Nanobody design against an archaeal thioredoxin-like protein

The target is a thioredoxin-like fold domain-containing protein from Archaea.

Target sequence: MKIQLFTQRECAKCPPAKEIVNQLNTEHGIDMVEFDVETVDGMAEAAYYGILSTPSVVLVDGVGDEIISWRGVSPDKAKIVSLLRENQ

Starting nanobody, numbered sequentially along the chain: QVQLVESGGGLVQAGGSLRLSCAASGATSSIYQMTWFRQAPGKEREFVAAVNWASGKATYLPSVKGRFTISRDNAKNTVYLQMSSLKPEDTAVYYCGGLVQSPDDPNAYYRYWGQGTQVTVSS

The predicted pose of the binder on its target:
Amino acid sequence: MKIQLFTQRECAKCPPAKEIVNQLNTEHGIDMVEFDVETVDGMAEAAYYGILSTPSVVLVDGVGDEIISWRGVSPDKAKIVSLLRENQ
Amino acid sequence: QVQLVESGGGLVQAGGSLRLSCAASGATSSIYQMTWFRQAPGKEREFVAAVNWASGKATYLPSVKGRFTISRDNAKNTVYLQMSSLKPEDTAVYYCGGLVQSPDDPNAYYRYWGQGTQVTVSS
């Protein structure tokens, strides 16, 4: 499982989402990648997952398929932890 | 809770047209976005087109702009991909990917996939 975090510059709601994703990475060992949607690569990734707002978080499986996402809000930390336990 | 079934694929000569359909069933009142993806043999799955279910706003892969049109029929819970001016490089399995709002969290979304429909464009 891997977390994809989509952010942009001038994003008042992005810092809390980044904090939650960092906690998931450090406390639960989930791999994470942050995409700045204002970059070429970040914009291409955002298009693939249909990202229309920031922050957004996409939880993907081992082959890159979307499991669940939170769009325009911080992710639900407890829900992600629950899904980690279900996939063991 | 949503099932997606693609149809309309087939063999067509270059320059031809096909219309793909993706019919959704189940808990369809919570559909947020419908997306067409494609995967050619030995290649990664790529985004082709998406439509926002409420607004009807569409986005496209640059290489298909002007040739492909995504549309939806909310009454039939169906999304379409009209493909014209088809090229051999459009040959792929085309997948419908539905993004459905969670019943437990209005800001959480689940992705559902169809099984795909083969499109083959001969030269």
């Amino acid at each position: 499982m891997k977390i994809q975090l989509f952010t942009q510059r001038e994003c008042a709601k992005c810092p809390p989402a980044k904090e939650i994703v960092n906690q998931l990475n450090t406390e639960h060992g989930i791999d994470m990648v942050e995409f700045d949607v204002e970059t070429v690569d970040g914009m291409a990734e955002a298009a693939y997952y249909g990202i229309l707002s920031t922050p957004s978080v996409v939880l993907v499986d081992g082959v890159g398929d979307e499991i669940i996402s939170w769009r325009g809000v911080s992710p639900d930390k407890a829900k992600i932890v629950s899904l980690l336990r279900e996939n063991q | 809770q949503v099932q997606l079934v693609e149809s309309g694929g087939g063999l067509v000569q270059a320059g031809g047209s096909l219309r793909l359909s993706c019919a959704a069933s189940g808990a369809t009142s919570s559909i947020y976005q419908m997306t067409w993806f494609r995967q050619a043999p030995g290649k990664e799955r790529e985004f082709v087109a998406a439509v926002n279910w409420a607004s009807g706003k569409a986005t496209y892969l640059p290489s298909v702009k002007g040739r492909f049109t995504i549309s939806r029929d909310n009454a039939k819970n169906t999304v379409y991909l009209q493909m014209s001016s088809l090229k051999p490089e459009d040959t792929a399995v085309y997948y419908c990917g539905g993004l459905v709002q969670s019943p437990d969290d209005p800001n959480a979304y689940y992705r559902y996939w169809g099984q795909g429909t083969q499109v083959t464009v001969s030269s």

Nothing here was tested at the bench: all structures and effects on binding are computed predictions.

1. The first mutant carries Y109L and Y110I in the binder's CDR3. Y109 makes a backbone-to-backbone hydrogen bond with target S69 and lies against target R71, while Y110 rests on target I68. What is the expected affinity change? Result: An increase. L109 keeps both contacts, and I110 only grazes target I67 and I68. The binder's framework resettles: F37 moves from target Y48 to Y49 and G50, E44 meets Y48, F47 leaves it, and R45 loses its salt bridge to target D65. Smaller side chains may allow a better seating, though neither change can be credited alone. This mutant becomes the baseline.

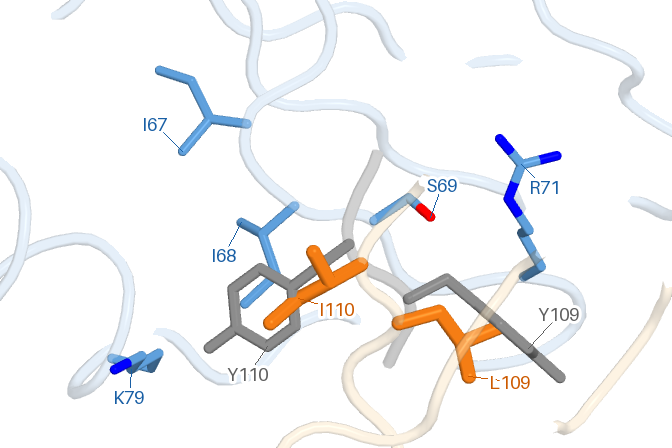
Y109L and Y110I near target I68, S69 and R71, with old side chains gray, new ones orange and target residues blue. Only one of the repeated predictions is pictured each time, with dashes for its possible hydrogen bonds; the description keeps to bonds found in a majority of the models.

2. This mutant pairs D105N with R111I in CDR3. D105 hydrogen-bonds to target W70, near the like-charged D76. R111 forms a salt bridge with target E66 and a hydrogen bond to the Y49 backbone, close to the positive R71. Is the predicted effect on affinity positive, negative, or null? Result: Strongly negative. The model finds no convincing way to dock it. Isoleucine cannot make either of arginine's polar bonds, a plausible cause, although D105N may contribute.

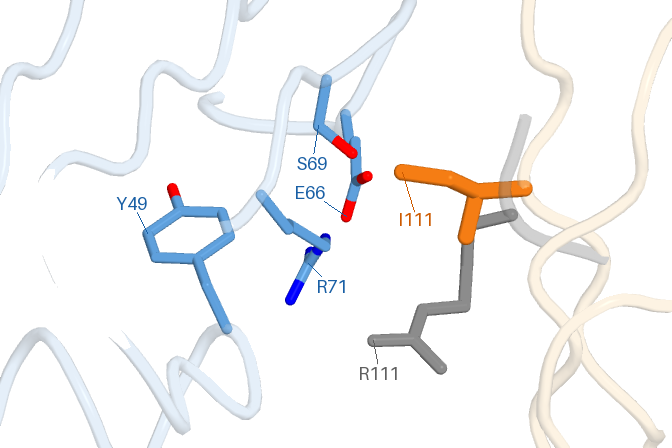
R111I laid onto the baseline pose, near target Y49, E66 and R71.

3. In CDR3, L99 leans on target R71 and I110 brushes target I67 and I68. After L99D and I110F, how well is the binder predicted to bind? Result: Probably far less well than before. No reliable complex emerges. Aspartate might seem a partner for arginine, but leucine may be valued as a nonpolar surface, and phenylalanine may crowd the strand. The two effects cannot be separated.

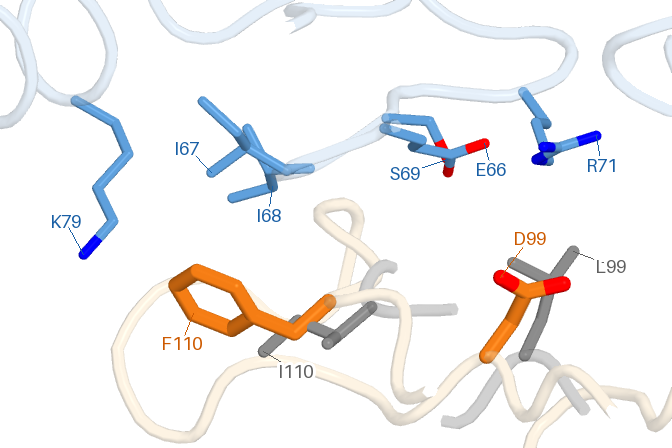
L99D and I110F near target I67, I68 and R71.

4. R111S, on its own, replaces the binder arginine that bonds to target E66 and the Y49 backbone. What is the expected affinity change? Result: A large decrease. The binder's placement becomes uncertain. Serine is short and uncharged, so it presumably reaches neither partner. Those bonds appear to outweigh any repulsion from target R71.

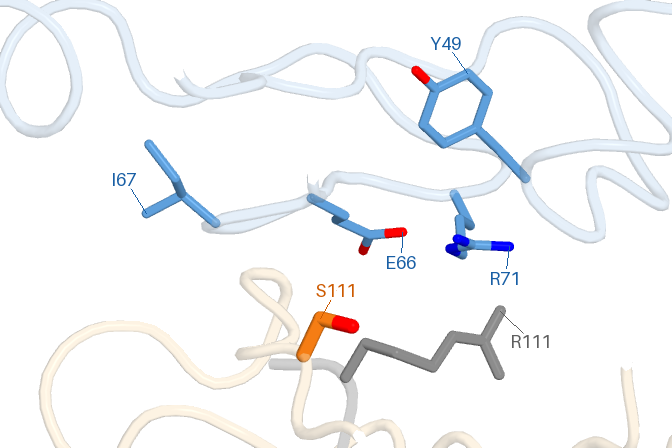
R111S near target Y49, E66 and R71.

5. Binder L109 pairs with the backbone of target S69 and sits against R71. Is the predicted effect of L109F positive, negative, or null? Result: Strongly negative. F109 keeps both contacts, so these do not explain the loss. The framework, however, reverts to its starting arrangement, with F37 and F47 on target Y48 and R45 bridging to target D65. A ring at 109 may favor that seating.

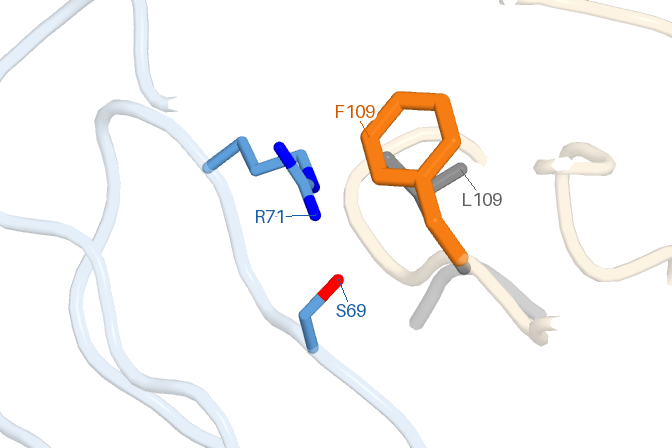
L109F beside target S69 and R71.

6. L99Y puts an aromatic ring in place of the binder's other leucine against target R71. How well is this mutant expected to bind? Result: Probably much less well than before. It has no trustworthy docked position. Tyrosine often stacks well on arginine, but this space may fit only something as compact as leucine.

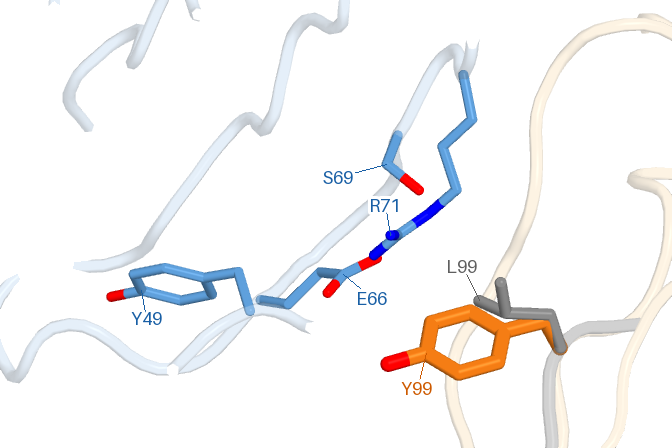
L99Y near target Y49, E66 and R71.

7. A50T changes a CDR2 alanine that lightly touches target L52. What is the expected affinity change? Result: A large decrease. T50 grazes target G50 instead, and binder Q33 gains a hydrogen bond to that residue's backbone. Binder F37 returns to target Y48, E44 leaves it, and R45 regains target D65. The branched side chain may push the framework off its seat, a cost the new bond does not repay.

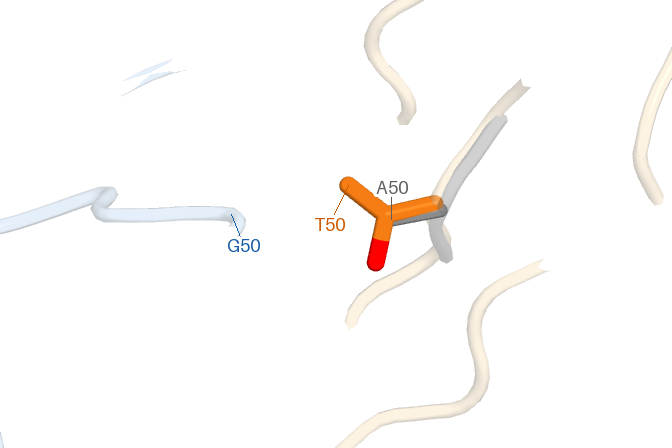
A50T beside target G50, with the old binder laid onto the new pose.

8. Binder D105 hydrogen-bonds to target W70, and I110 skims target I67 and I68. Is the predicted effect of D105G with I110P positive, negative, or null? Result: Strongly negative. The model cannot settle on a complex. Glycine removes the bonding side chain, and proline constrains the backbone right beside the pairing with target S69. Either could be responsible.

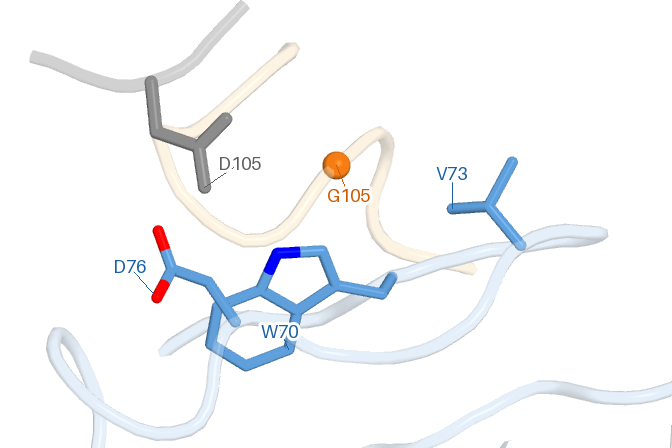
D105G laid onto the baseline pose, near target W70, V73 and D76.

9. T59 in CDR2 rests on target L52, and A108 in CDR3 sits against target I68 and W70. After T59L and A108I, how well should the binder bind? Result: Probably far less well than before. No dependable binding mode is predicted. Both changes offer hydrophobic neighbors more hydrophobic bulk, but one or both sites may lack the room.

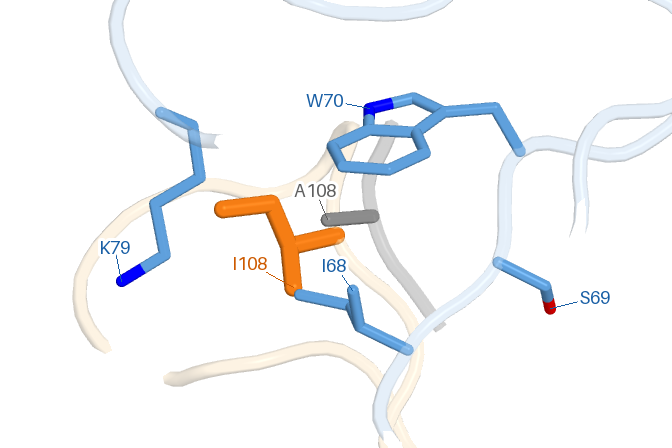
A108I laid onto the baseline pose, near target I68, S69 and W70.

10. This mutant combines N107L with L109Y. Binder N107 lightly touches target S69, W70 and V73, while L109 holds S69 and R71. What is the expected affinity change? Result: A large decrease. L107 adds only a faint contact with target R71, and Y109 keeps the leucine's contacts. The framework reverts just as with L109F, which casts suspicion on the ring without clearing N107L.

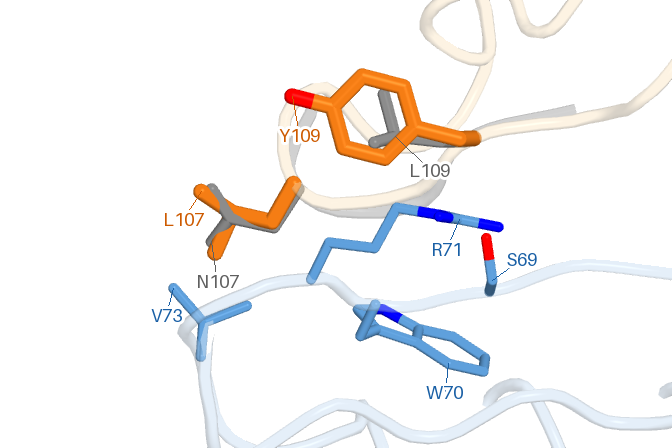
N107L and L109Y near target S69, W70, R71 and V73.

11. A108G removes the binder methyl group that sits against target I68 and W70. Is the predicted effect on affinity positive, negative, or null? Result: Positive. G108 only brushes target I68, S69 and W70, while binder D105 now lies against target D76 despite their shared charge. The contacts alone do not explain the gain; glycine's small size and flexibility may let CDR3 settle more comfortably on the strand. This mutant is the new baseline.

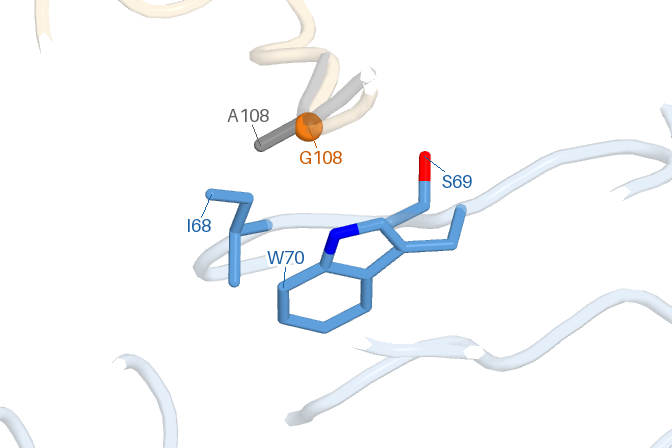
A108G near target I68, S69 and W70.

12. Binder G108 brushes target I68, S69 and W70, and I110 grazes target I67 and I68. After G108P and I110R, how well is the binder predicted to bind? Result: Probably much less well than before. Its docking becomes unreliable. Proline may stiffen a bend that needs freedom, or arginine may sit poorly by two isoleucines.

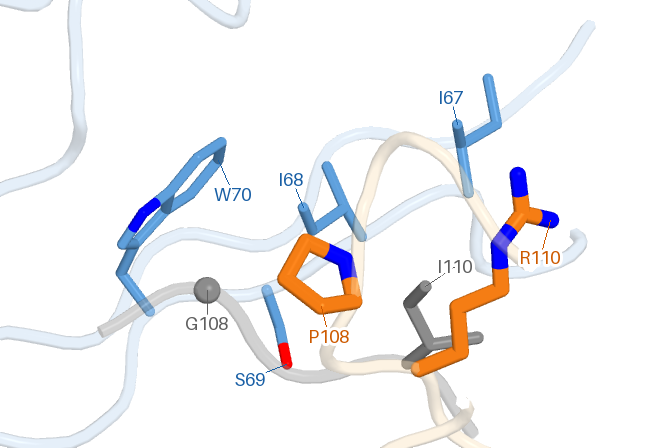
G108P and I110R laid onto the baseline pose, near target I67, I68, S69 and W70.

13. A50P replaces the CDR2 alanine at the edge of target L52. What is the expected affinity change? Result: A large decrease. No credible complex forms in the model. Proline lacks a backbone NH and may distort the nanobody's own strand. Together with A50T, this suggests a tight site where alanine fits.

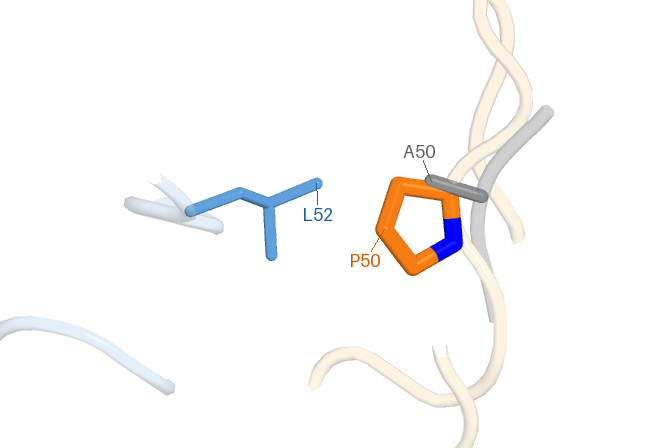
A50P laid onto the baseline pose, beside target L52.

14. S102 in CDR3 just reaches target I68, while L109 now makes two hydrogen bonds to target S69 and still lies on R71. Is the predicted effect of S102T with L109Y positive, negative, or null? Result: Strongly negative. The binder cannot be placed with confidence. This fits the earlier trouble with rings at 109, though the part played by S102T is unknown.

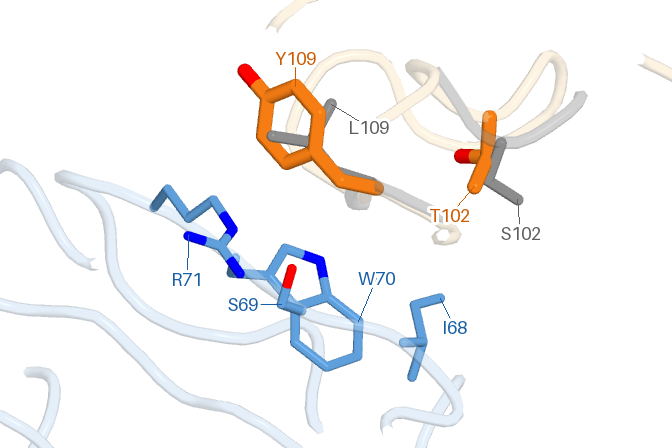
S102T and L109Y near target I68, S69 and R71.

15. Binder G108 skims target I68, S69 and W70, while R111 bonds to target E66 and the Y49 backbone. After G108A and R111K, how well should the binder bind? Result: Probably far less well than before. No clear binding mode is predicted. Alanine at 108 docked in the previous baseline, which differs from this mutant only at 111, so lysine is the likely cause. Charge alone seems insufficient without arginine's reach and its several hydrogen-bond donors.

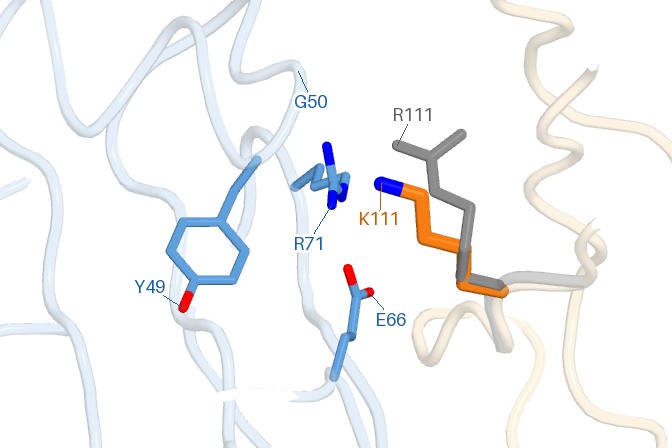
R111K near target Y49, G50, E66 and R71.

16. Y32 in CDR1 faintly contacts target R71, and S102 in CDR3 does the same with target I68. What is the expected affinity change for Y32M with S102N? Result: A large decrease. The model loses confidence in the complex. Such slight contacts do not account for this; either residue might help shape the binder's loops.

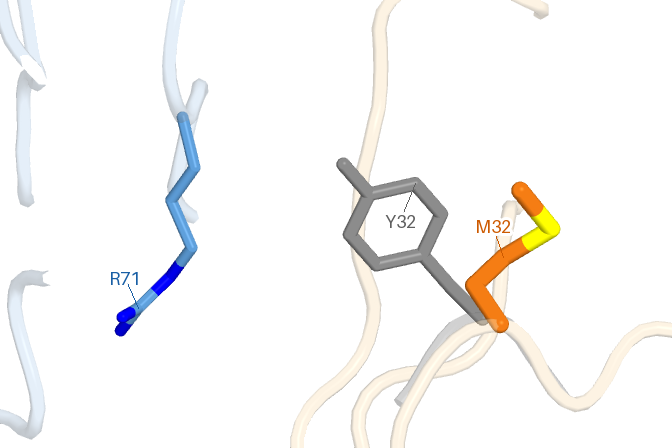
Y32M laid onto the baseline pose, near target R71.

17. G108M and R111A replace the binder glycine near target I68 and W70 and the arginine bonded to target E66 and Y49. Is the predicted effect positive, negative, or null? Result: Strongly negative. No docked arrangement is convincing. Alanine cannot supply arginine's bonds, consistent with the other replacements at 111, and methionine may add crowding.

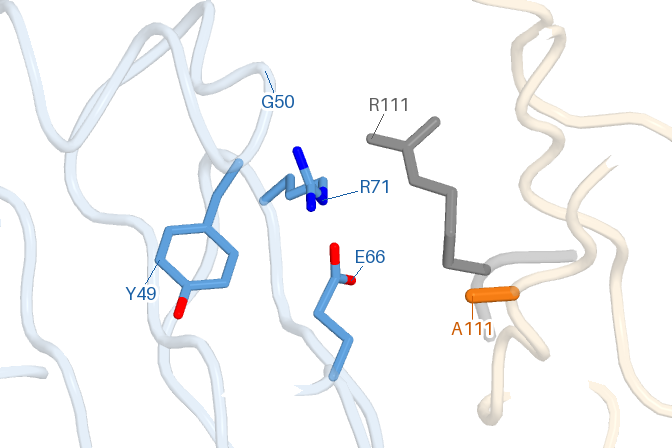
R111A laid onto the baseline pose, near target Y49, G50, E66 and R71.

The best design is mutant 11, carrying Y109L, Y110I and A108G. It is predicted to bind far better than the starting nanobody, with a confidently modelled interface.

Final sequence: QVQLVESGGGLVQAGGSLRLSCAASGATSSIYQMTWFRQAPGKEREFVAAVNWASGKATYLPSVKGRFTISRDNAKNTVYLQMSSLKPEDTAVYYCGGLVQSPDDPNGLIRYWGQGTQVTVSS

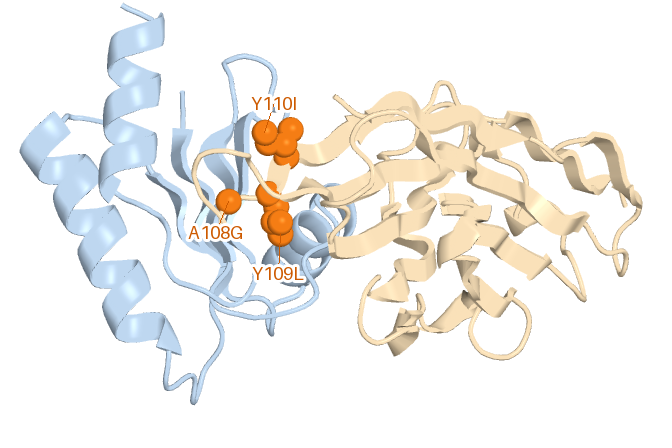
The final complex, with the target pale blue, the binder pale orange and side chains that differ from the start as orange spheres.

The predictions favor a binder that holds two parts of this target. Along the strand from target I67 to R71, binder 109 pairs with S69, and leucines at 99 and 109 lie against R71. Glycine is preferred to alanine at 108, and isoleucine serves at 110, though it was never tested alone. Arginine at 111 links target E66 to the Y49 backbone. Binder D105 hydrogen-bonds to target W70 and D104 forms a salt bridge with target K79, but neither contribution was isolated.

At the target's helix end and loop, A47 to L52, the framework supplies the contacts. Binder F37 covers target Y49 and G50, E44 and R45 meet Y48, and F47 lies on A47, G50 and L52, with R45 and F47 also hydrogen-bonding to the target backbone. In CDR2, T59 rests on target L52 and position 50 favors alanine.

The predictions argue against aromatic rings at binder 99 or 109, threonine or proline at 50, and any loss of R111, even to lysine. Overall they favor compact side chains where the binder meets the target closely, with one long arginine for the polar anchor.